The target is a coiled coil domain-containing protein from Anaerolineae: MLNLNKQTIEAYQQKMRAQIKEMKAGMQMLEARAENTGADMRIQYQKNMNDWKSRIEEIEAKLNKLSGSSEDAWNDIRSGIDNTMNELQTSIQKAIDQLKN

Our starting binder is a nanobody, numbered sequentially along its chain rather than by an antibody scheme: QVQLVESGGGLVQTGDSLRLSCAASGRTFSDYGMGWFRQAPGKERELVAAISASGVFTYYADFAKGRFTISRDNAKNMLYLRMSSLKPEDTAVYYCAALRKFFAEGSEEFAEYWGQGTQVTVSS

Predicted starting complex, target first:
Amino acid sequence: MLNLNKQTIEAYQQKMRAQIKEMKAGMQMLEARAENTGADMRIQYQKNMNDWKSRIEEIEAKLNKLSGSSEDAWNDIRSGIDNTMNELQTSIQKAIDQLKN
Amino acid sequence: QVQLVESGGGLVQTGDSLRLSCAASGRTFSDYGMGWFRQAPGKERELVAAISASGVFTYYADFAKGRFTISRDNAKNMLYLRMSSLKPEDTAVYYCAALRKFFAEGSEEFAEYWGQGTQVTVSS
């Protein structure tokens, strides 16, 4: 069980922000490579990109709310962030694997 | 400077599993993507797997997919490669490397620092 304190919250926030930074870098690479694909593929990547950006914004907002949270609220917010991060990682990784160039 | 030291190699039998480790020291390990490469006698060195600096993304060569797993522990400055279902063709010297760029598929030209290598030998 994770005990709620300032250091624990800050460590989690730093970890998540580092992961978000890498996701954004992966998304920029995908956007650049998608410009060299056919129209149908480009449309699909743009739809994915919009969804990913929206989910990242949700995570960033939740990360900002972690300070001052009760122990129960902290665990719920963190679980939601973790789930969304895992879904994003899987979706972006799949797109990276599909471009393989 | 980053120093990389591999361990965990050895002689194993076909079908065995083996975990390689790479200990990093020096500059901040968490700033680098990392890769495992291998070189069999008479062959060019080839990428086995790569992992991004925070561990969010991974890449595997076709021969490694489904059999090998790359992972890292940034708190301990460690990189790992778990190899399962080993075959004689996996026999090689395995190297860990710190990468300037993670997304350069199959490109050892982005490796900035290398370990000394650890021998893996898979017998029939």
């Amino acid at each position: 069980m994770l005990n709620l304190n300032k250091q624990t919250i800050e460590a989690y926030q730093q970890k998540m922000r580092a992961q978000i930074k890498e996701m954004k870098a992966g998304m920029q690479m995908l956007e650049a490579r998608a410009e060299n694909t056919g129209a149908d593929m480009r449309i699909q990547y743009q739809k994915n990109m919009n969804d990913w950006k929206s989910r990242i914004e949700e995570i960033e907002a939740k990360l900002n709310k972690l300070s001052g949270s009760s122990e129960d609220a902290w665990n719920d917010i963190r679980s939601g962030i973790d789930n969304t991060m895992n879904e994003l990682q899987t979706s972006i990784q799949k797109a990276i694997d599909q471009l393989k160039n | 400077q980053v120093q990389l030291v591999e361990s965990g190699g050895g002689l194993v039998q076909t079908g065995d599993s083996l975990r390689l480790s790479c200990a990093a020291s020096g500059r901040t390990f968490s700033d680098y993507g990392m890769g495992w490469f291998r070189q069999a006698p008479g062959k060019e060195r080839e990428l086995v797997a790569a992992i991004s600096a925070s561990g969010v993304f991974t890449y595997y060569a076709d021969f490694a997919k489904g059999r090998f797993t790359i992972s890292r522990d940034n708190a301990k400055n460690m990189l790992y490669l778990r190899m399962s279902s080993l075959k004689p063709e996996d026999t090689a010297v395995y190297y860990c490397a710190a990468l300037r760029k993670f997304f350069a598929e199959g490109s050892e030209e982005f490796a900035e620092y290398w370990g000394q290598g650890t021998q893996v030998t898979v017998s029939s």

The site lies on two helical stretches of the target, roughly Ala18 to Met29 and Gln89 to Ile96. The binder's CDR2 loop meets both, with hydrogen bonds to target Glu22, Gln89 and Gln93, while Phe103 of CDR3 rests nearby. Every structure and outcome here is a computed prediction, untested by experiment.

We begin with S52N, which is computed to be strongly unfavorable. Binder Ser52 hydrogen-bonds to target Glu22, and with asparagine there is no reliable bound structure. An amide can donate a hydrogen bond too, so the trouble may be its extra size.

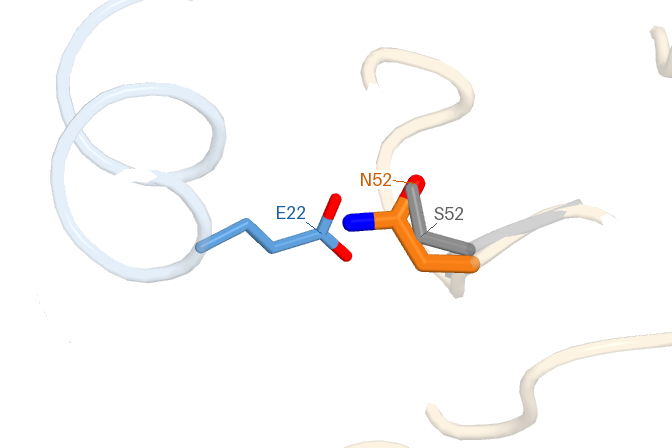
S52N overlaid on the earlier pose beside target Glu22, with the old side chain gray, the new one orange and the target blue. Dashes in these pictures mark polar contacts in a single prediction; the discussion ignores those that don't recur across predictions.

Next door, A53E makes essentially no computed difference, and we set it aside. The backbone bond to target Glu22 survives. The new carboxylate sits near a like charge, apparently at little net cost.

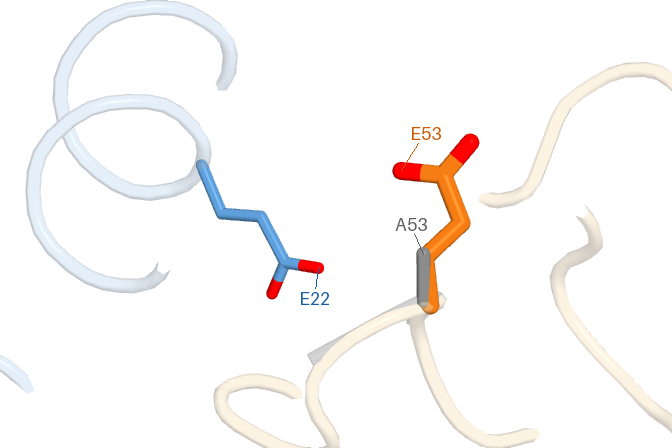
A53E beside target Glu22.

V56Y+F57Y+F103V is computed to be unfavorable. Val56 touches target Gln19, Met23 and Gln89; Phe57 covers Met23, Ile92, Gln93 and Ile96; Phe103 covers Ala25, Gly26, Met29 and Ile96. With all these nonpolar side chains changed, the binder's placement is uncertain, and we cannot single out a cause.

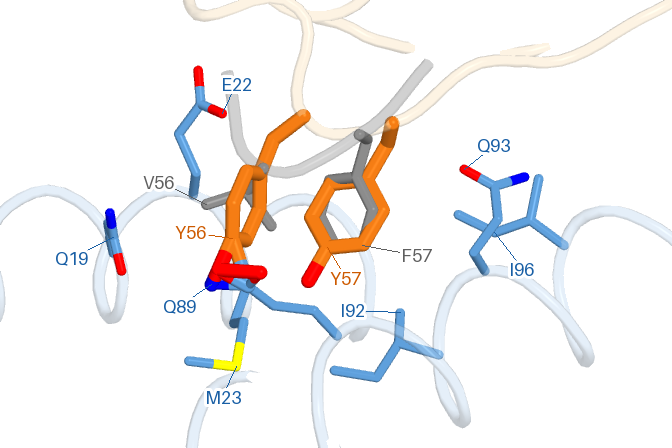
F57Y and V56Y with target Gln19, Met23, Gln89, Ile92 and Ile96.

The computed effect of S52I+Y59W+E105D is unfavorable, with no dependable complex to inspect. Tyr59 and Glu105 only graze target Lys100, so suspicion falls on isoleucine, which is bulkier than Ser52 and cannot hydrogen-bond to Glu22.

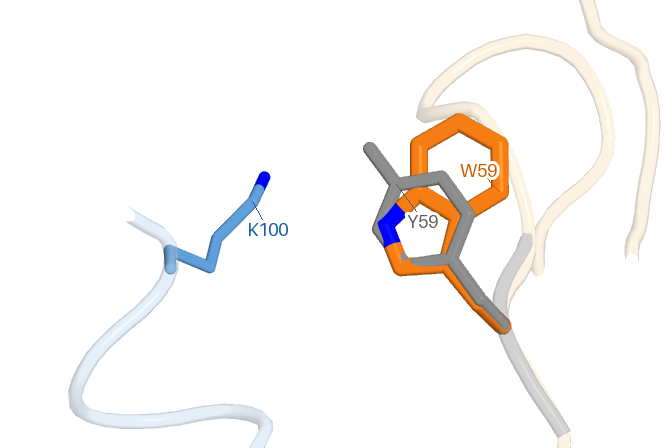
Y59W overlaid on the earlier pose near target Lys100.

T58V comes out about neutral and is not kept. Binder Thr58 bonds to target Gln93 through its backbone, which the similarly shaped valine does equally well.

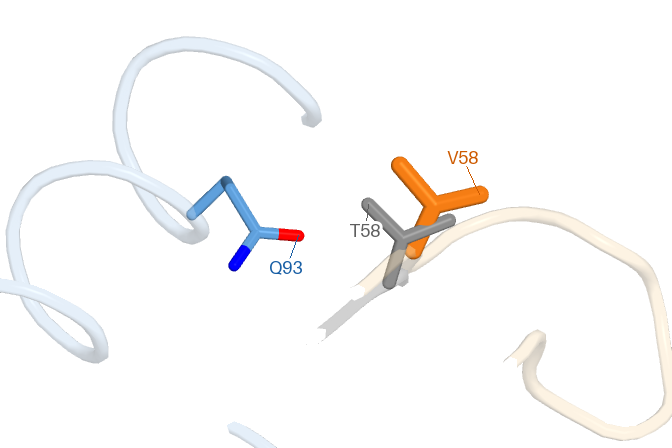
T58V beside target Gln93.

For G55S+F57V, the calculation is unfavorable and yields no trustworthy pose. Gly55 only brushes the target, but valine probably cannot span Met23, Ile92 and Ile96 as the ring does. Losing glycine might also strain the loop.

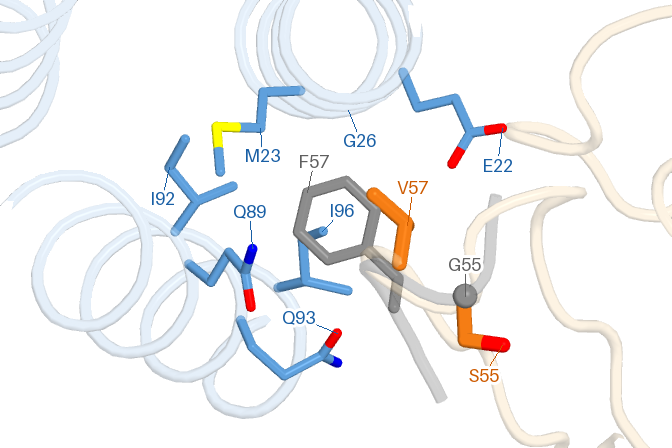
F57V and G55S with target Glu22, Met23, Ile92 and Ile96.

S54T is computed to be favorable and gives us a new best design so far. Like serine, threonine lies against target Ala18, Gln19 and Glu22, bonding to Glu22 through both side chain and backbone. Its partners are unchanged, so the added methyl may improve the fit or steady the loop.

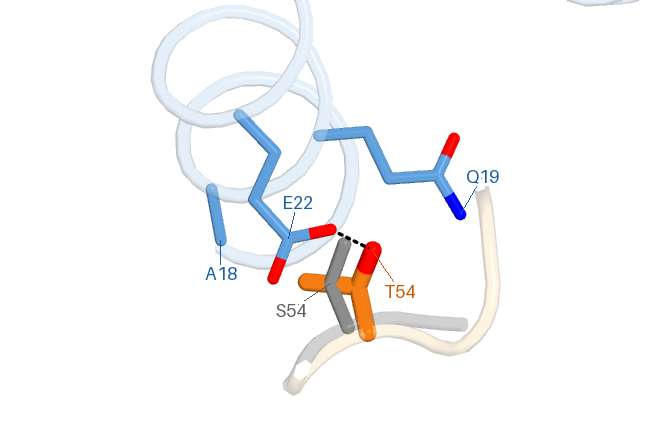
S54T with target Ala18, Gln19 and Glu22.

On that background, G55N+F57N is computed to be very unfavorable, and no convincing complex forms. A small polar amide seems a poor substitute for Phe57 on the target's methionine and isoleucines, although Gly55 again changes alongside it.

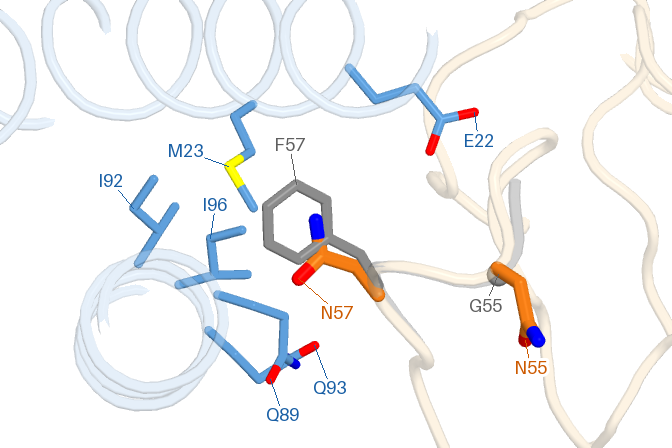
G55N and F57N overlaid on the earlier pose near target Glu22, Met23, Ile92 and Ile96.

T54L+V56R+F57Y gives an unfavorable computed result. Tyr57 still covers the hydrophobic patch, but Leu54 has no hydroxyl for target Glu22. Arg56 hydrogen-bonds to Gln89, giving up valine's backbone bond there and its contact with Gln19. A salt bridge that the best design so far makes between binder Glu105 and target Arg33 also disappears. Any of these losses could contribute.

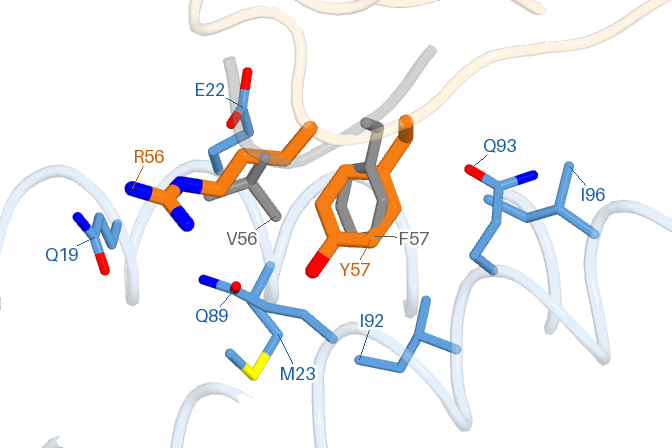
F57Y and V56R with target Gln19, Met23, Gln89 and Ile92.

With T54H+Y59Q+E105Q, the prediction hardly moves, and we keep none of it. His54 loses the side-chain bond to target Glu22, and uncharged Gln105 loses the bridge to Arg33, while Gln59 stays peripheral. New backbone bonds, from His54 to target Gln19 and from Val56 to Glu22, may compensate.

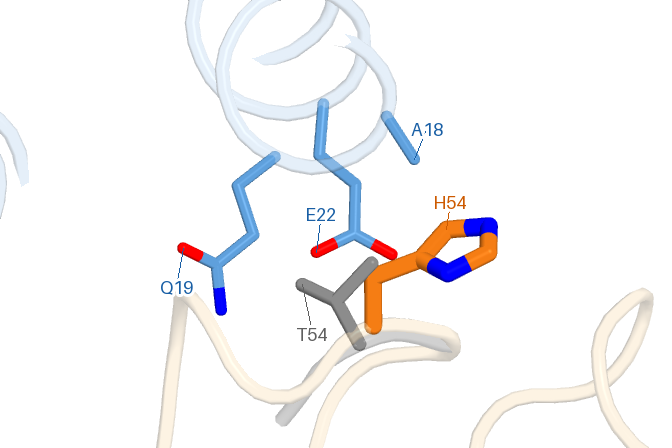
T54H with target Ala18, Gln19 and Glu22.

S52N+G55Y+Y59W is computed to be highly unfavorable, leaving the binding mode unresolved. Asn52 alone was already very costly beside target Glu22, so we learn little about the two large rings.

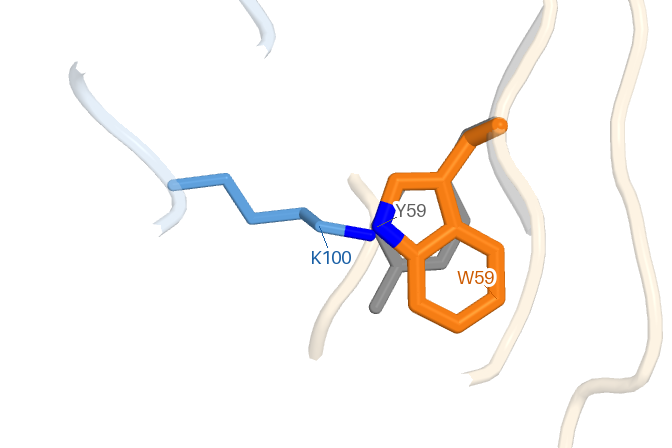
Y59W overlaid on the earlier pose beside target Lys100.

A53E+V56I+E105D is computed to be favorable, and all three carry forward. Ile56 keeps the backbone bond to target Gln89, while its packing shifts from Gln19 and Gln89 to Gln19 and Met23. Glu53 keeps its backbone bond to Glu22, and Asp105 preserves the bridge to Arg33. Since A53E alone was neutral, isoleucine against methionine is a plausible source of the gain, though this step does not isolate it.

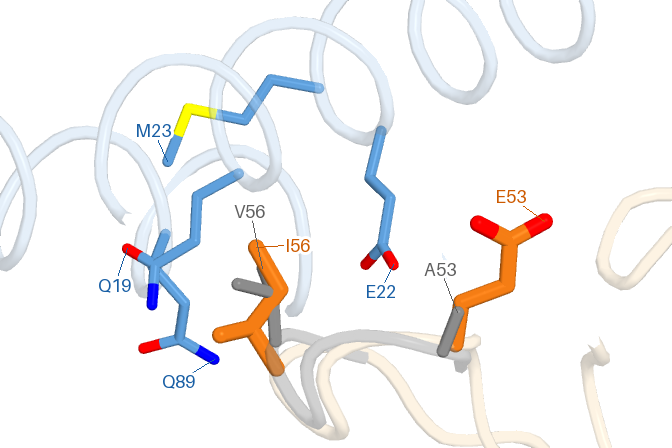
V56I and A53E with target Gln19, Glu22, Met23 and Gln89.

The calculation finds S52Q+T54V+Y59F sharply unfavorable. Gln52 now bonds to the backbone of target Glu22, Val54 retains only packing on Glu22, and Glu53 loses its bond. Phe59 reaches target Ile96 and Leu99, but Phe103 leaves Ala25 and Gly26. Disturbing the small hydroxyl residues seems to shift the whole interface.

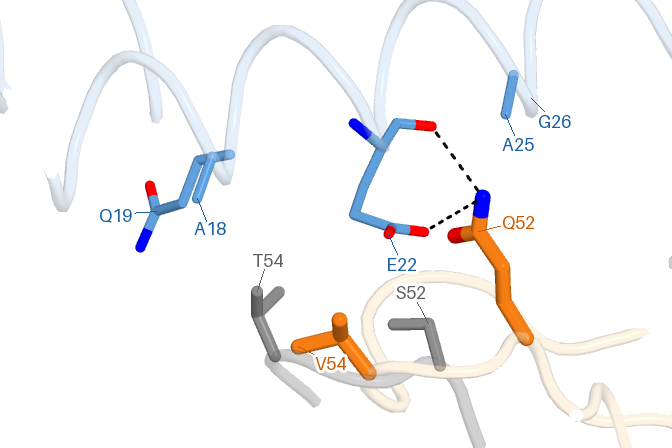
T54V and S52Q with target Ala18, Gln19, Glu22, Ala25 and Gly26.

In CDR3, A104S+E109R is computed to be favorable and joins the best design so far. Neither original residue has a consistent target contact. Ser104 now just brushes target Arg33, Arg109 has no steady partner, and Asp105 actually loses its salt bridge. The contacts do not explain this gain.

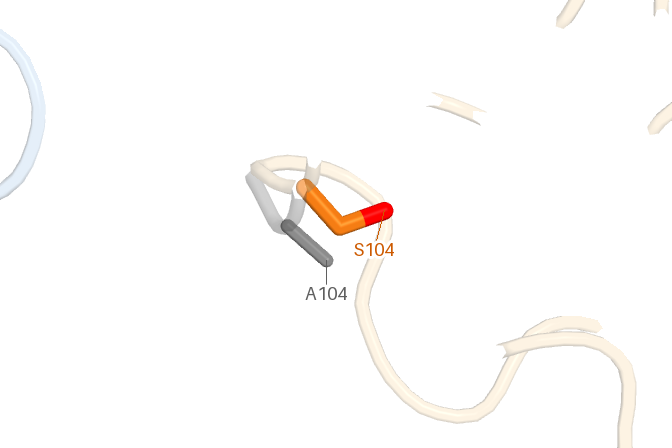
A104S, with no target residue near enough to draw.

S52R+F103W has a strongly unfavorable computed effect. Arginine might be expected to pair with target Glu22, yet it only lies against it, without serine's hydrogen bond. Trp103 loses the contacts of phenylalanine, and the backbone bonds from Glu53 and Ile56 go too. Both replacements may be too large.

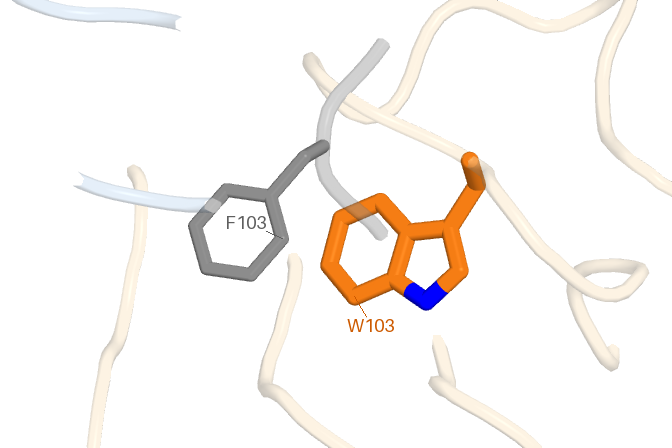
F103W, with the old binder overlaid on the new pose and no target residue near enough to draw.

G33A+G106L+A111V is computed to be favorable, so we keep it. None of these binder positions, in CDR1 and CDR3, steadily touches the target before or after. Replacing glycines and adding nonpolar bulk could stiffen the loops, but that is conjecture.

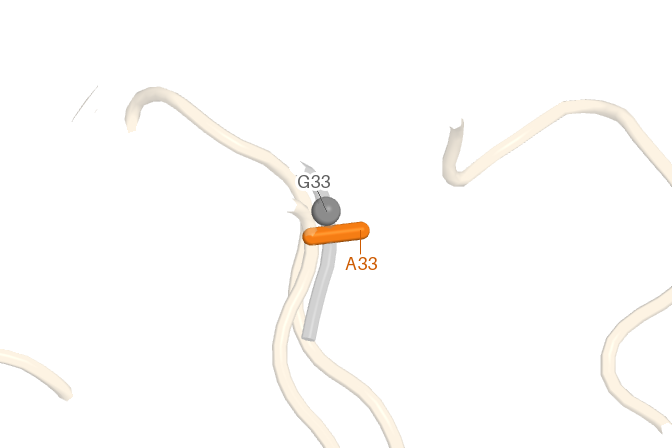
G33A, with no target residue close enough to show.

For T54S+F57S, the computed result is severely unfavorable, with no credible pose. Ser54 supported the starting interface, so the likelier cause is stripping the Phe57 ring from target Met23, Ile92 and Ile96.

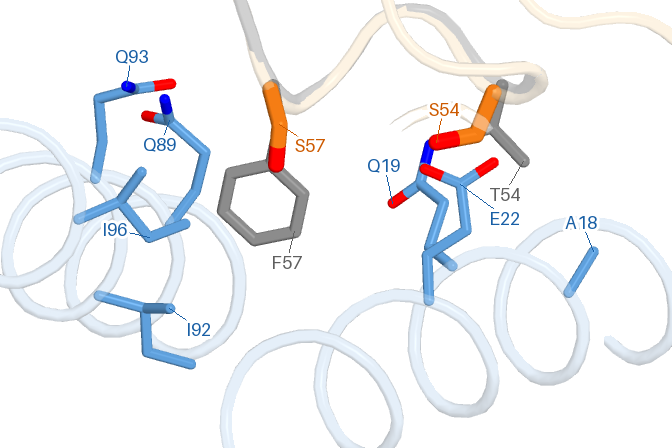
F57S and T54S overlaid on the earlier pose with target Gln19, Glu22, Ile92 and Ile96.

F103Y, on its own, is computed to be strongly unfavorable. Tyrosine retains the contacts with target Ala25, Gly26, Met29 and Ile96 and even adds a hydrogen bond to the Glu22 backbone. The contacts alone do not account for the drop; perhaps accommodating a hydroxyl in this nonpolar spot costs more than the bond returns.

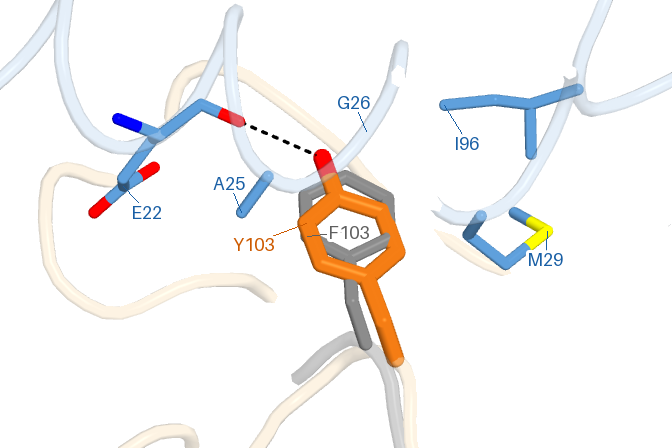
F103Y with target Glu22, Ala25, Gly26, Met29 and Ile96.

T54D+I56R+Y59W is computed to be deeply unfavorable, and the binder has no reliable placement. Aspartate would replace a hydrogen-bond donor with a like charge beside target Glu22, arginine would bring charge toward Met23, and tryptophan would add bulk where Tyr59 meets Lys100. We cannot separate these effects.

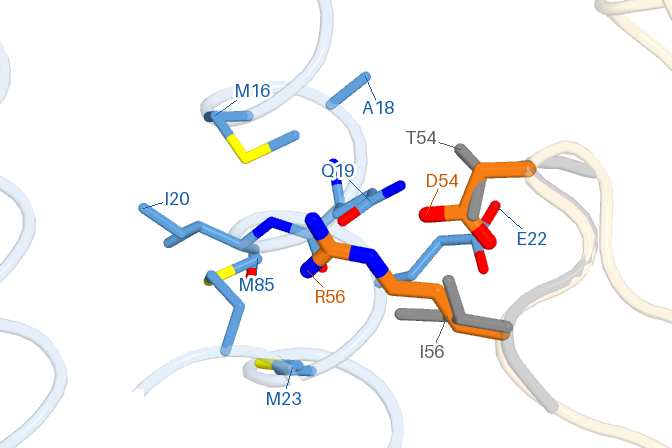
I56R and T54D overlaid on the earlier pose near target Gln19, Glu22 and Met23.

The best design overall therefore carries G33A+A53E+S54T+V56I+A104S+E105D+G106L+E109R+A111V. It is computed to be far more favorable than the start, with a confidently predicted interface: QVQLVESGGGLVQTGDSLRLSCAASGRTFSDYAMGWFRQAPGKERELVAAISETGIFTYYADFAKGRFTISRDNAKNMLYLRMSSLKPEDTAVYYCAALRKFFSDLSERFVEYWGQGTQVTVSS

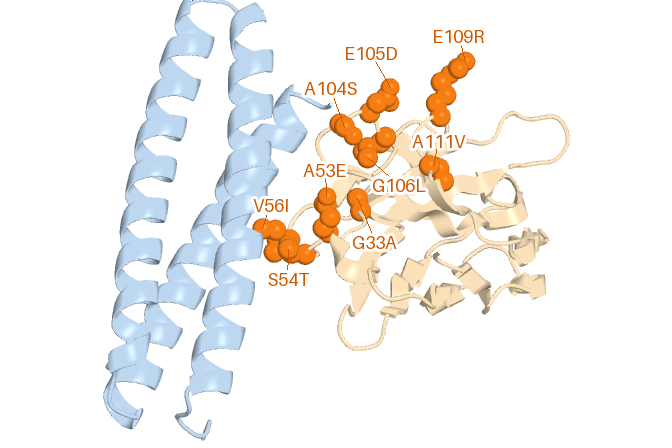
The final complex, with the target pale blue, the binder pale orange and the mutated side chains as orange spheres.

So what does this target want? Around its Glu22, the predictions favor small hydrogen-bond donors: Ser52 and Thr54, with histidine at 54 tolerated in one combination. On the hydrophobic surface between its helices, they favor Phe57 over Met23, Ile92 and Ile96, Phe103 over Ala25, Gly26, Met29 and Ile96, and a branched aliphatic residue such as Ile56 against Met23.

Binder positions 53 and 58 bond through their backbones and accept the side-chain mutations tried. At the rim, binder Tyr59 and Asp62 meet target Lys100, while the salt bridge to Arg33 appears dispensable. Loop residues outside the contact surface are also worth varying.

The predictions argue against a larger residue at 52 and against tyrosine at 103. From combined mutations, and so less firmly, they also discourage small residues at 57, other sizes at 103, arginine at 56, tryptophan at 59 and replacing Gly55.